How can a binder grip a surface where exposed backbone and hydrophobic side chains lie among many charges? It must cover the greasy atoms while finding partners for any polar groups it takes out of water. That is the problem posed by the helices and strand at this site on a DNA-binding protein from the Terrabacteria group.

Target: MEQQGKPGKEWLETLLKLMGLPAEVKLDYRSNGLSDSDECWLIINDNQLKPEQIALLLGNGGEGLDAIQYLANTLINLSVDSSEQQGFTVELCGYRLKRQEELKIWVQQIAQQVRQTGREIEMSSLSSAERRQIHSFLQDSPDLETESRGQEPDRRLVIKPR

Starting nanobody: QVQLVESGGGSVQAGGSLRLSCAASGSTFGIYAMGWYRQAPGKQRELVAAISRDGSEAYADFVKGRFTISRDNAKNTVYLQMNSLKPEDTAVYYCKALDILDLLRGITVDYWGQGTQVTVSS

The two are predicted to dock like this:
Amino acid sequence: MEQQGKPGKEWLETLLKLMGLPAEVKLDYRSNGLSDSDECWLIINDNQLKPEQIALLLGNGGEGLDAIQYLANTLINLSVDSSEQQGFTVELCGYRLKRQEELKIWVQQIAQQVRQTGREIEMSSLSSAERRQIHSFLQDSPDLETESRGQEPDRRLVIKPR
Amino acid sequence: QVQLVESGGGSVQAGGSLRLSCAASGSTFGIYAMGWYRQAPGKQRELVAAISRDGSEAYADFVKGRFTISRDNAKNTVYLQMNSLKPEDTAVYYCKALDILDLLRGITVDYWGQGTQVTVSS
Repeated sequence: MEQQGKPGKEWLETLLKLMGLPAEVKLDYRSNGLSDSDECWLIINDNQLKPEQIALLLGNGGEGLDAIQYLANTLINLSVDSSEQQGFTVELCGYRLKRQEELKIWVQQIAQQVRQTGREIEMSSLSSAERRQIHSFLQDSPDLETESRGQEPDRRLVIKPR
Repeated sequence: QVQLVESGGGSVQAGGSLRLSCAASGSTFGIYAMGWYRQAPGKQRELVAAISRDGSEAYADFVKGRFTISRDNAKNTVYLQMNSLKPEDTAVYYCKALDILDLLRGITVDYWGQGTQVTVSS
């Protein structure tokens, strides 16, 4: 249900104002298709923030955004029955969505090098999740092929011409 | 704007080693990926090695374990240790960076250094 979205938006806008980083927050409900309740996304409008303010909110590796999200999930729900509690995701600049997009863009640049040179490129120090994501990004590329080589923890991903 | 400064190039005999450095400045939020490309006379610029801020690495096939990329995120600096150098490694080596804030805003701008010459004598 959407009952806690407006209180969540107001709470976050108040927090940002108190932090000296005022910005509007947009509500966005995202359904996973499996549940009675939708995910409630609190999206901070980055148009009103300077780059250094964005960096401050995100923190190292998104730690700042994660902390705000933890507070949102903890504090907004304090006066709400357990059956009516709402999960919140706090977002800025598409950070959570675009973390996968960062890898995708980088992989596309690597793939273009494979296309240009005709030679394979080997990627290492990837998690198993990252290898799956890269396979997925490139599976619809008819001119490229991806192959995992080796064994954990040294398992590598190779991008090569098909 | 992001600025990249390479150093560590020079001349070396075949079988020798060099260590290239590239320092980035002007990034407010930091650099997602940094890497090295090379361009020999008459050839296209090609990837040598790259590394993300999460430590994921990419290597061209001609490296064959001879080069190792590493990164100091606090200094926004990338290093390329080049061992067992061959005359065919002779090229201008360019540093490249992908800026995090540009990527988060959907802007795909590549930042390049001015290049550093590596010459390997047989």

All structures and outcomes here are computed predictions, with no measured affinities behind them. Numbering is sequential along each chain and follows no antibody scheme. Each trial mutates the reference, meaning the best binder so far.

## Trial 1

What do R53S and E57T, both in CDR2, do to the starting design?

Result: The pair ranks worse. Ser53 removes a positive charge near target Arg99 but makes no lasting contact, while Thr57 keeps the backbone hydrogen bond to target Ser124. Binder Gln44 also loses its packing against target Gln116. Neither mutation can be blamed alone.

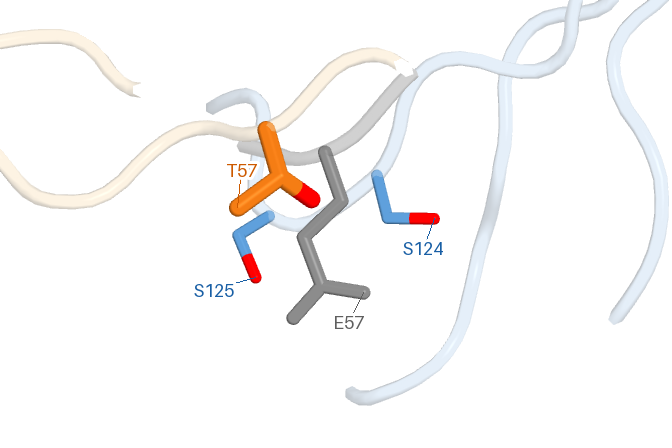
E57T beside target Ser124 and Ser125, with the old side chain gray, the new one orange and target residues blue. Here and below, any dashes link polar atoms that lie close in one sampled model; the text goes by what most predictions agree on, which may be fewer bonds.

## Trial 2

How does T28D in CDR1 fare with L104V in CDR3?

Result: The ranking is about level, and the reference stays. Asp28 has no steady partner. Leu104 lies against target Tyr95 and hydrogen-bonds through backbone to target Lys98, whereas the shorter valine only grazes target Glu101. The binder shifts, and new packing by its Ala58 and Ile100 may offset lost CDR1 contacts.

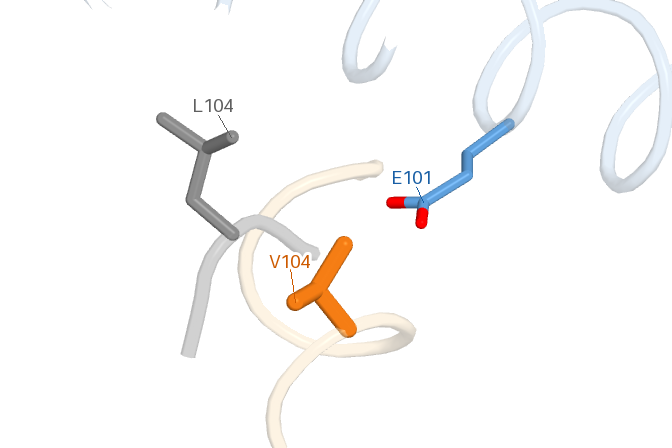
L104V near target Glu101.

## Trial 3

What follows from S52N in CDR2 and T108E in CDR3?

Result: This design ranks better and becomes the reference. Asn52 rests against target Trp106, as serine does, and Glu108 brushes target Ile105 where threonine has no steady contact. Binder Ala58 gains packing on target Ile110. A snugger CDR2 may be the reason, though neither mutation is isolated.

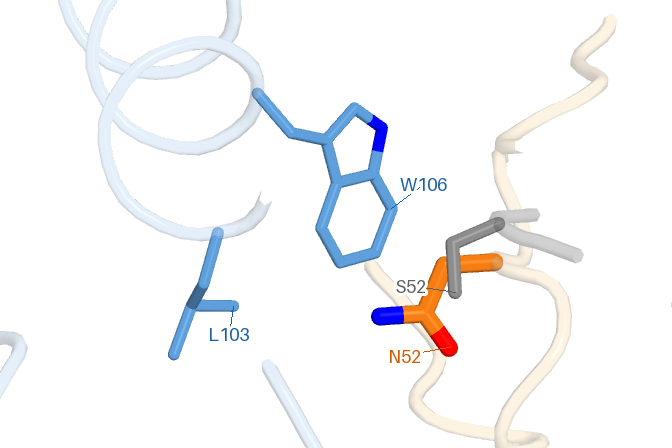
S52N beside target Leu103 and Trp106.

## Trial 4

What does A58S in CDR2 do alone?

Result: It ranks far worse. Ala58 sits against target Ile110, but the serine variant yields no reliable pose. The added hydroxyl probably pays a price for leaving water in these hydrophobic surroundings.

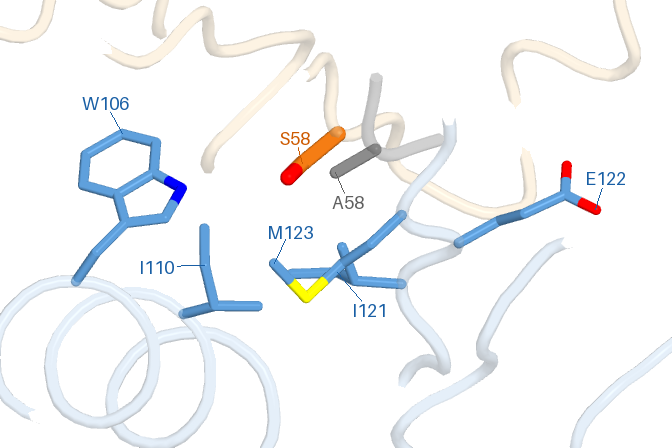
A58S among target Trp106, Ile110, Ile121 and Met123.

## Trial 5

How do D54R in CDR2 and L104F in CDR3 compare with the reference?

Result: They rank better, and both are carried forward. Asp54 holds a negative charge near target Glu130, and arginine turns that repulsion into a salt bridge. Phe104 only skims target Lys98, whereas leucine packs against both it and target Tyr95. Binder Ser56 and Ala58 gain contacts with target Leu126 and Trp106, respectively. The charge reversal is a plausible cause, but it is not tested alone.

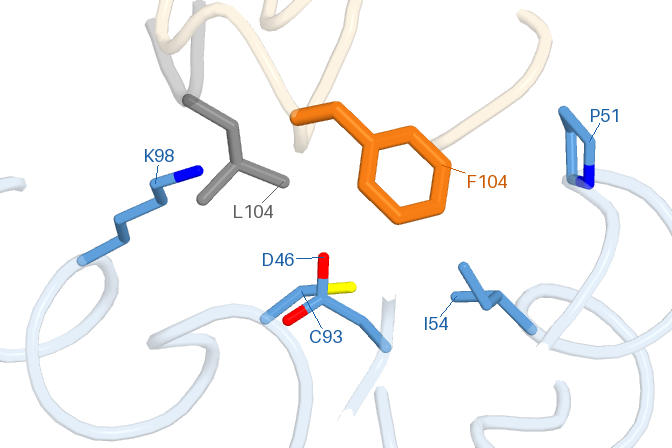
L104F with target Ile54, Cys93 and Lys98.

## Trial 6

What happens with N52F in CDR2 and K96T in CDR3?

Result: The design ranks far worse. Phe52 keeps the contact with target Trp106 and reaches target Glu102, but the short Thr96 loses lysine's hydrogen bond to target Gln109. Bonds from binder Asp110 to that glutamine and from binder Leu47 to target Gln113 also disappear. These polar losses may outweigh the added packing.

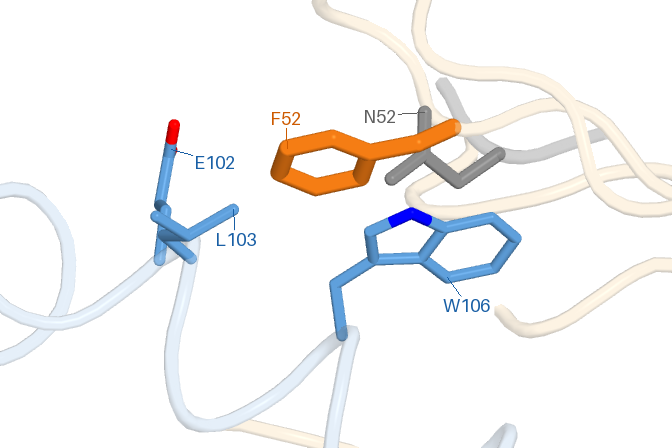
N52F beside target Glu102, Leu103 and Trp106.

## Trial 7

Where do N52S and F104A place the design?

Result: It ranks far worse than the reference. Ser52 still meets target Trp106, while Ala104 trades a glancing contact with target Lys98 for one with target Cys93. Binder Ser56 loses its hydrogen bond to the backbone of target Ser125. These modest changes do not fully explain so large a drop.

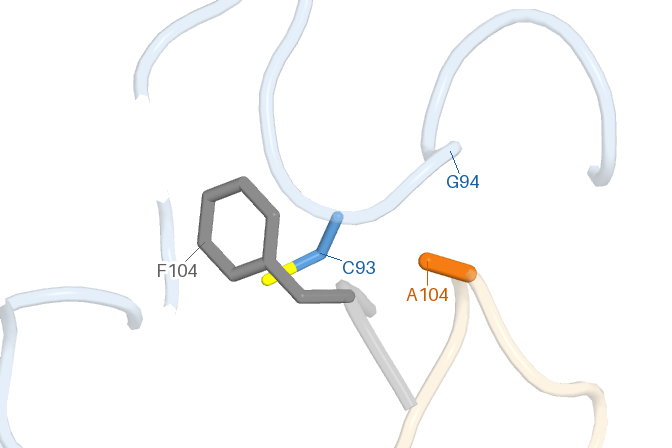
F104A near target Cys93 and Gly94.

## Trial 8

What is the effect of F29P in CDR1 with A58F?

Result: Together they rank far worse. Binder position 29 has no steady contact either way. Phe58 loses alanine's contact with target Trp106, the binder moves, and its Ser56 and Glu57 lose contacts too. The ring may be too bulky for the space that a methyl group fills.

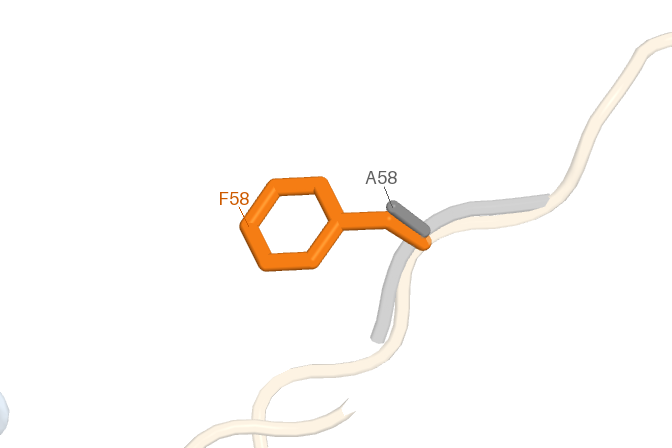
A58F, with no target residue near enough to draw.

## Trial 9

Do Y32W in CDR1 and L98I in CDR3 change the ranking?

Result: It is essentially unchanged, so neither is kept. Tyr32 leans on target Glu102, while tryptophan hydrogen-bonds to it and covers target Ile105 and Trp106. Ile98, branched closer to its backbone, keeps little of leucine's contact with target Gln109. Gains and losses may cancel.

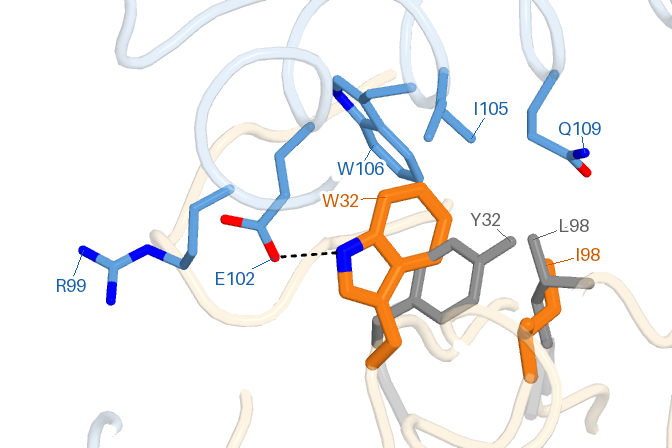
Y32W and L98I with target Glu102, Ile105, Trp106 and Gln109.

## Trial 10

How does the design respond to R53Q and S56F in CDR2?

Result: It ranks worse. Gln53 turns a faint contact with target Glu102 into a hydrogen bond. Phe56 adds packing on target Leu103 and Glu130 but lacks the hydroxyl to bond with the backbone of target Ser125. The pose shifts, and binder Lys96 and Asp110 release target Gln109. Extra surface seems a poor trade for these bonds.

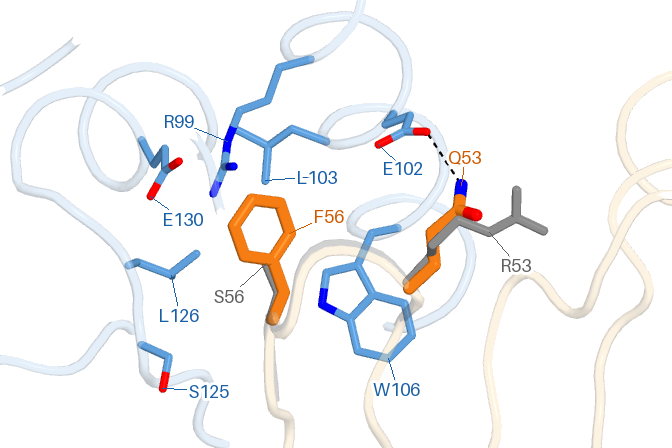
S56F and R53Q with target Glu102, Trp106, Ser125 and Leu126.

## Trial 11

What comes of combining A58S with F104W?

Result: The combination ranks far worse. In the reference, Ala58 meets target Trp106 and Phe104 grazes target Lys98, but the variant cannot be placed with confidence. Serine could account for this, as in trial 4, leaving tryptophan's effect unknown.

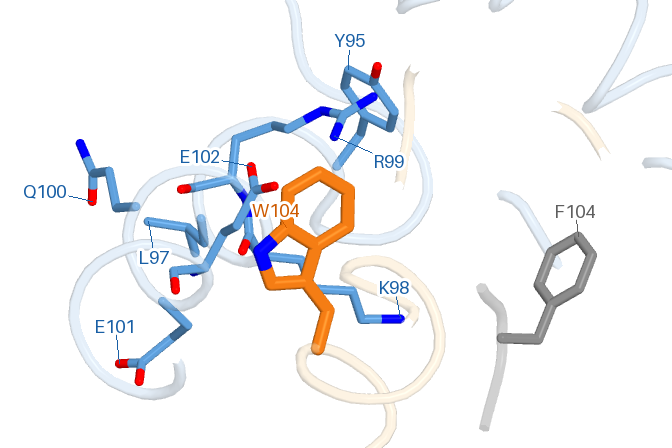
F104W with target Tyr95, Lys98 and Glu101.

## Trial 12

How does A58I fare alongside G106H in CDR3?

Result: This variant ranks far worse. His106, like the glycine it replaces, finds no steady partner. Ile58 reaches beyond target Trp106 to target Ile110, Ile121 and Met123, but the binder shifts and its framework residues Tyr37 and Leu47 lose target Gln113. The larger side chain may wedge the framework away.

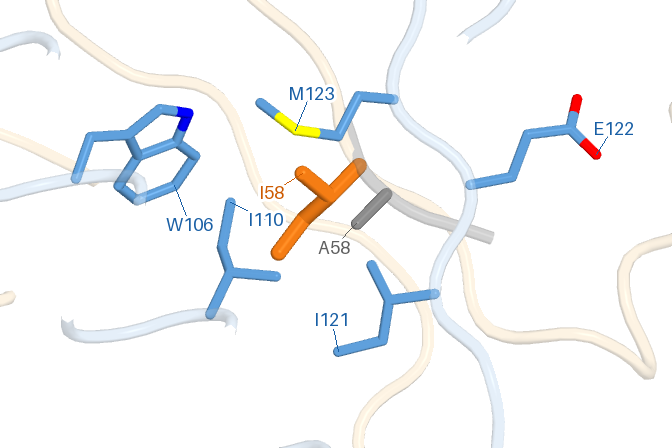
A58I among target Trp106, Ile110, Ile121 and Met123.

## Trial 13

What does A58S do alone, now that the binder carries Arg54 and Phe104?

Result: Again it ranks far worse, with no dependable pose. Alanine's methyl group lies against target Trp106 here, and a polar replacement seems no more welcome than before.

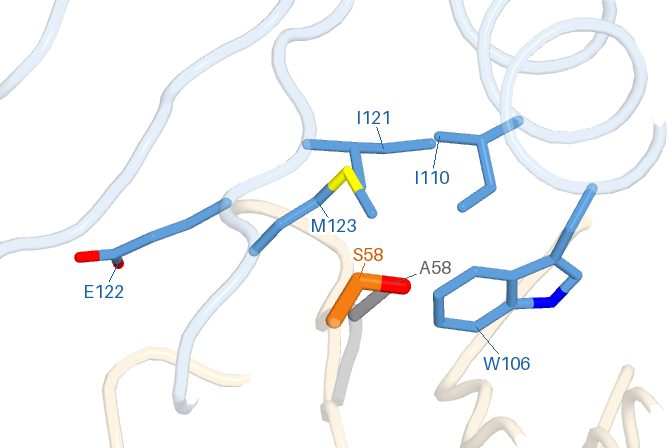
A58S with target Trp106, Ile110 and Met123.

## Trial 14

Where do A33M in CDR1 and Y59Q in CDR2 rank?

Result: They rank far worse. Met33 still touches target Trp106, and Gln59 keeps the backbone pairing with target Glu122 while adding a hydrogen bond to it. However, binder Ala50, Ser56 and Glu57 lose contacts with target Trp106, Leu126 and Ser124, respectively. Crowding by methionine or loss of the tyrosine ring could be unsettling CDR2.

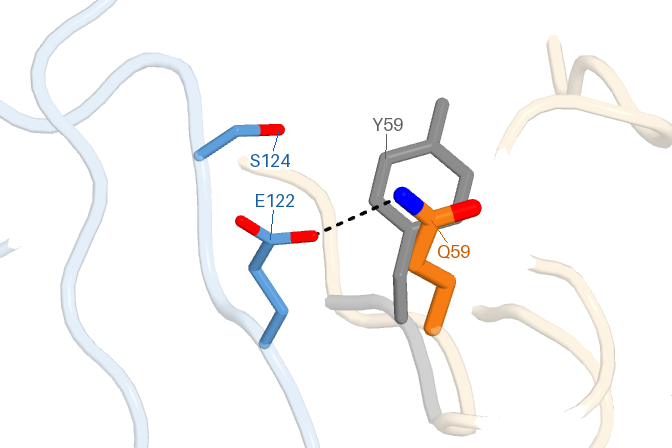
Y59Q beside target Glu122 and Ser124.

## Trial 15

What does N52K do by itself?

Result: The mutation ranks far worse. Asn52 lies against target Trp106, whereas lysine gives no trustworthy pose. A long, charged side chain is probably hard to accommodate beside that ring.

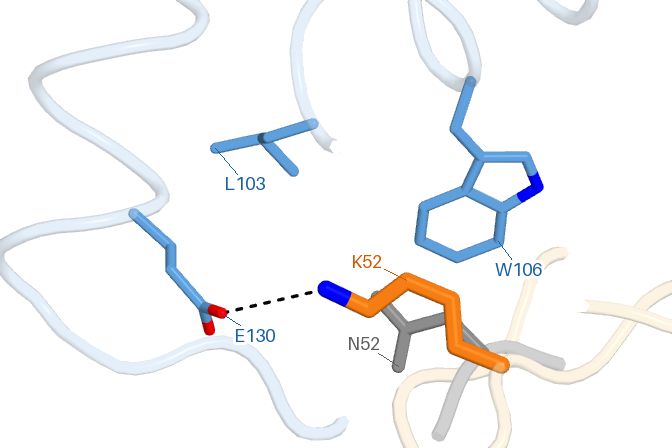
N52K with target Leu103, Trp106 and Glu130.

## Trial 16

What does R54H in CDR2 do by itself?

Result: The mutation ranks better and is kept. Arginine's salt bridge to target Glu130 gives way to histidine packing against target Arg99, so the bridge is dispensable. A mostly neutral ring may suit a spot between opposite charges, since it repels neither.

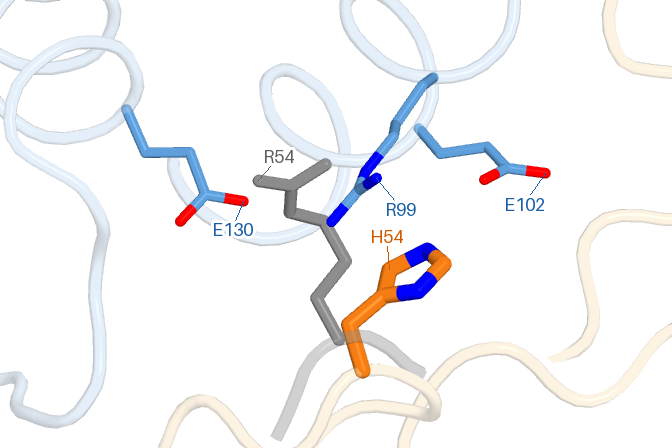
R54H with target Arg99, Glu102 and Glu130.

## What the target wants

The best design comes from trial 16. It carries S52N, D54H, L104F and T108E, and ranks far better than the start, with a confidently predicted interface.

Final nanobody: QVQLVESGGGSVQAGGSLRLSCAASGSTFGIYAMGWYRQAPGKQRELVAAINRHGSEAYADFVKGRFTISRDNAKNTVYLQMNSLKPEDTAVYYCKALDILDLFRGIEVDYWGQGTQVTVSS

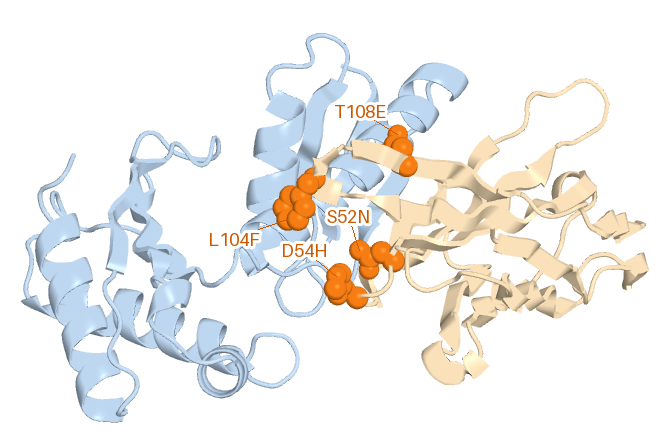
The final complex, with the target pale blue, the binder pale orange and side chains that differ from the start as orange spheres.

The predictions favor compact side chains around target Trp106, supplied by binder Ala33, Ala50, Asn52, Ser56 and Ala58 and flanked by Tyr32 and Leu98. Alanine at 58 is the clearest preference, since even serine ranks far worse. At binder position 54, histidine is preferred to arginine.

Hydrogen bonds frame this core in the favored model. Binder Glu57, Tyr59 and Asp61 pair backbone to backbone with target Ser124, Glu122 and Glu120, and binder Ser56 bonds to target Ser125. Binder Lys96 and Asp110 offer polar side chains to target Gln109, while binder Leu47 holds target Gln113. In CDR3, the aliphatic Ile100 and Leu103 cover the helix around target Glu102.

The predictions disfavor serine at binder position 58 and lysine at 52. Bulky residues at 33, 52, 56 or 58 and a shortened side chain at 96 also look risky, although that evidence comes only from paired mutations. Added packing tends to rank worse when existing hydrogen bonds are lost with it.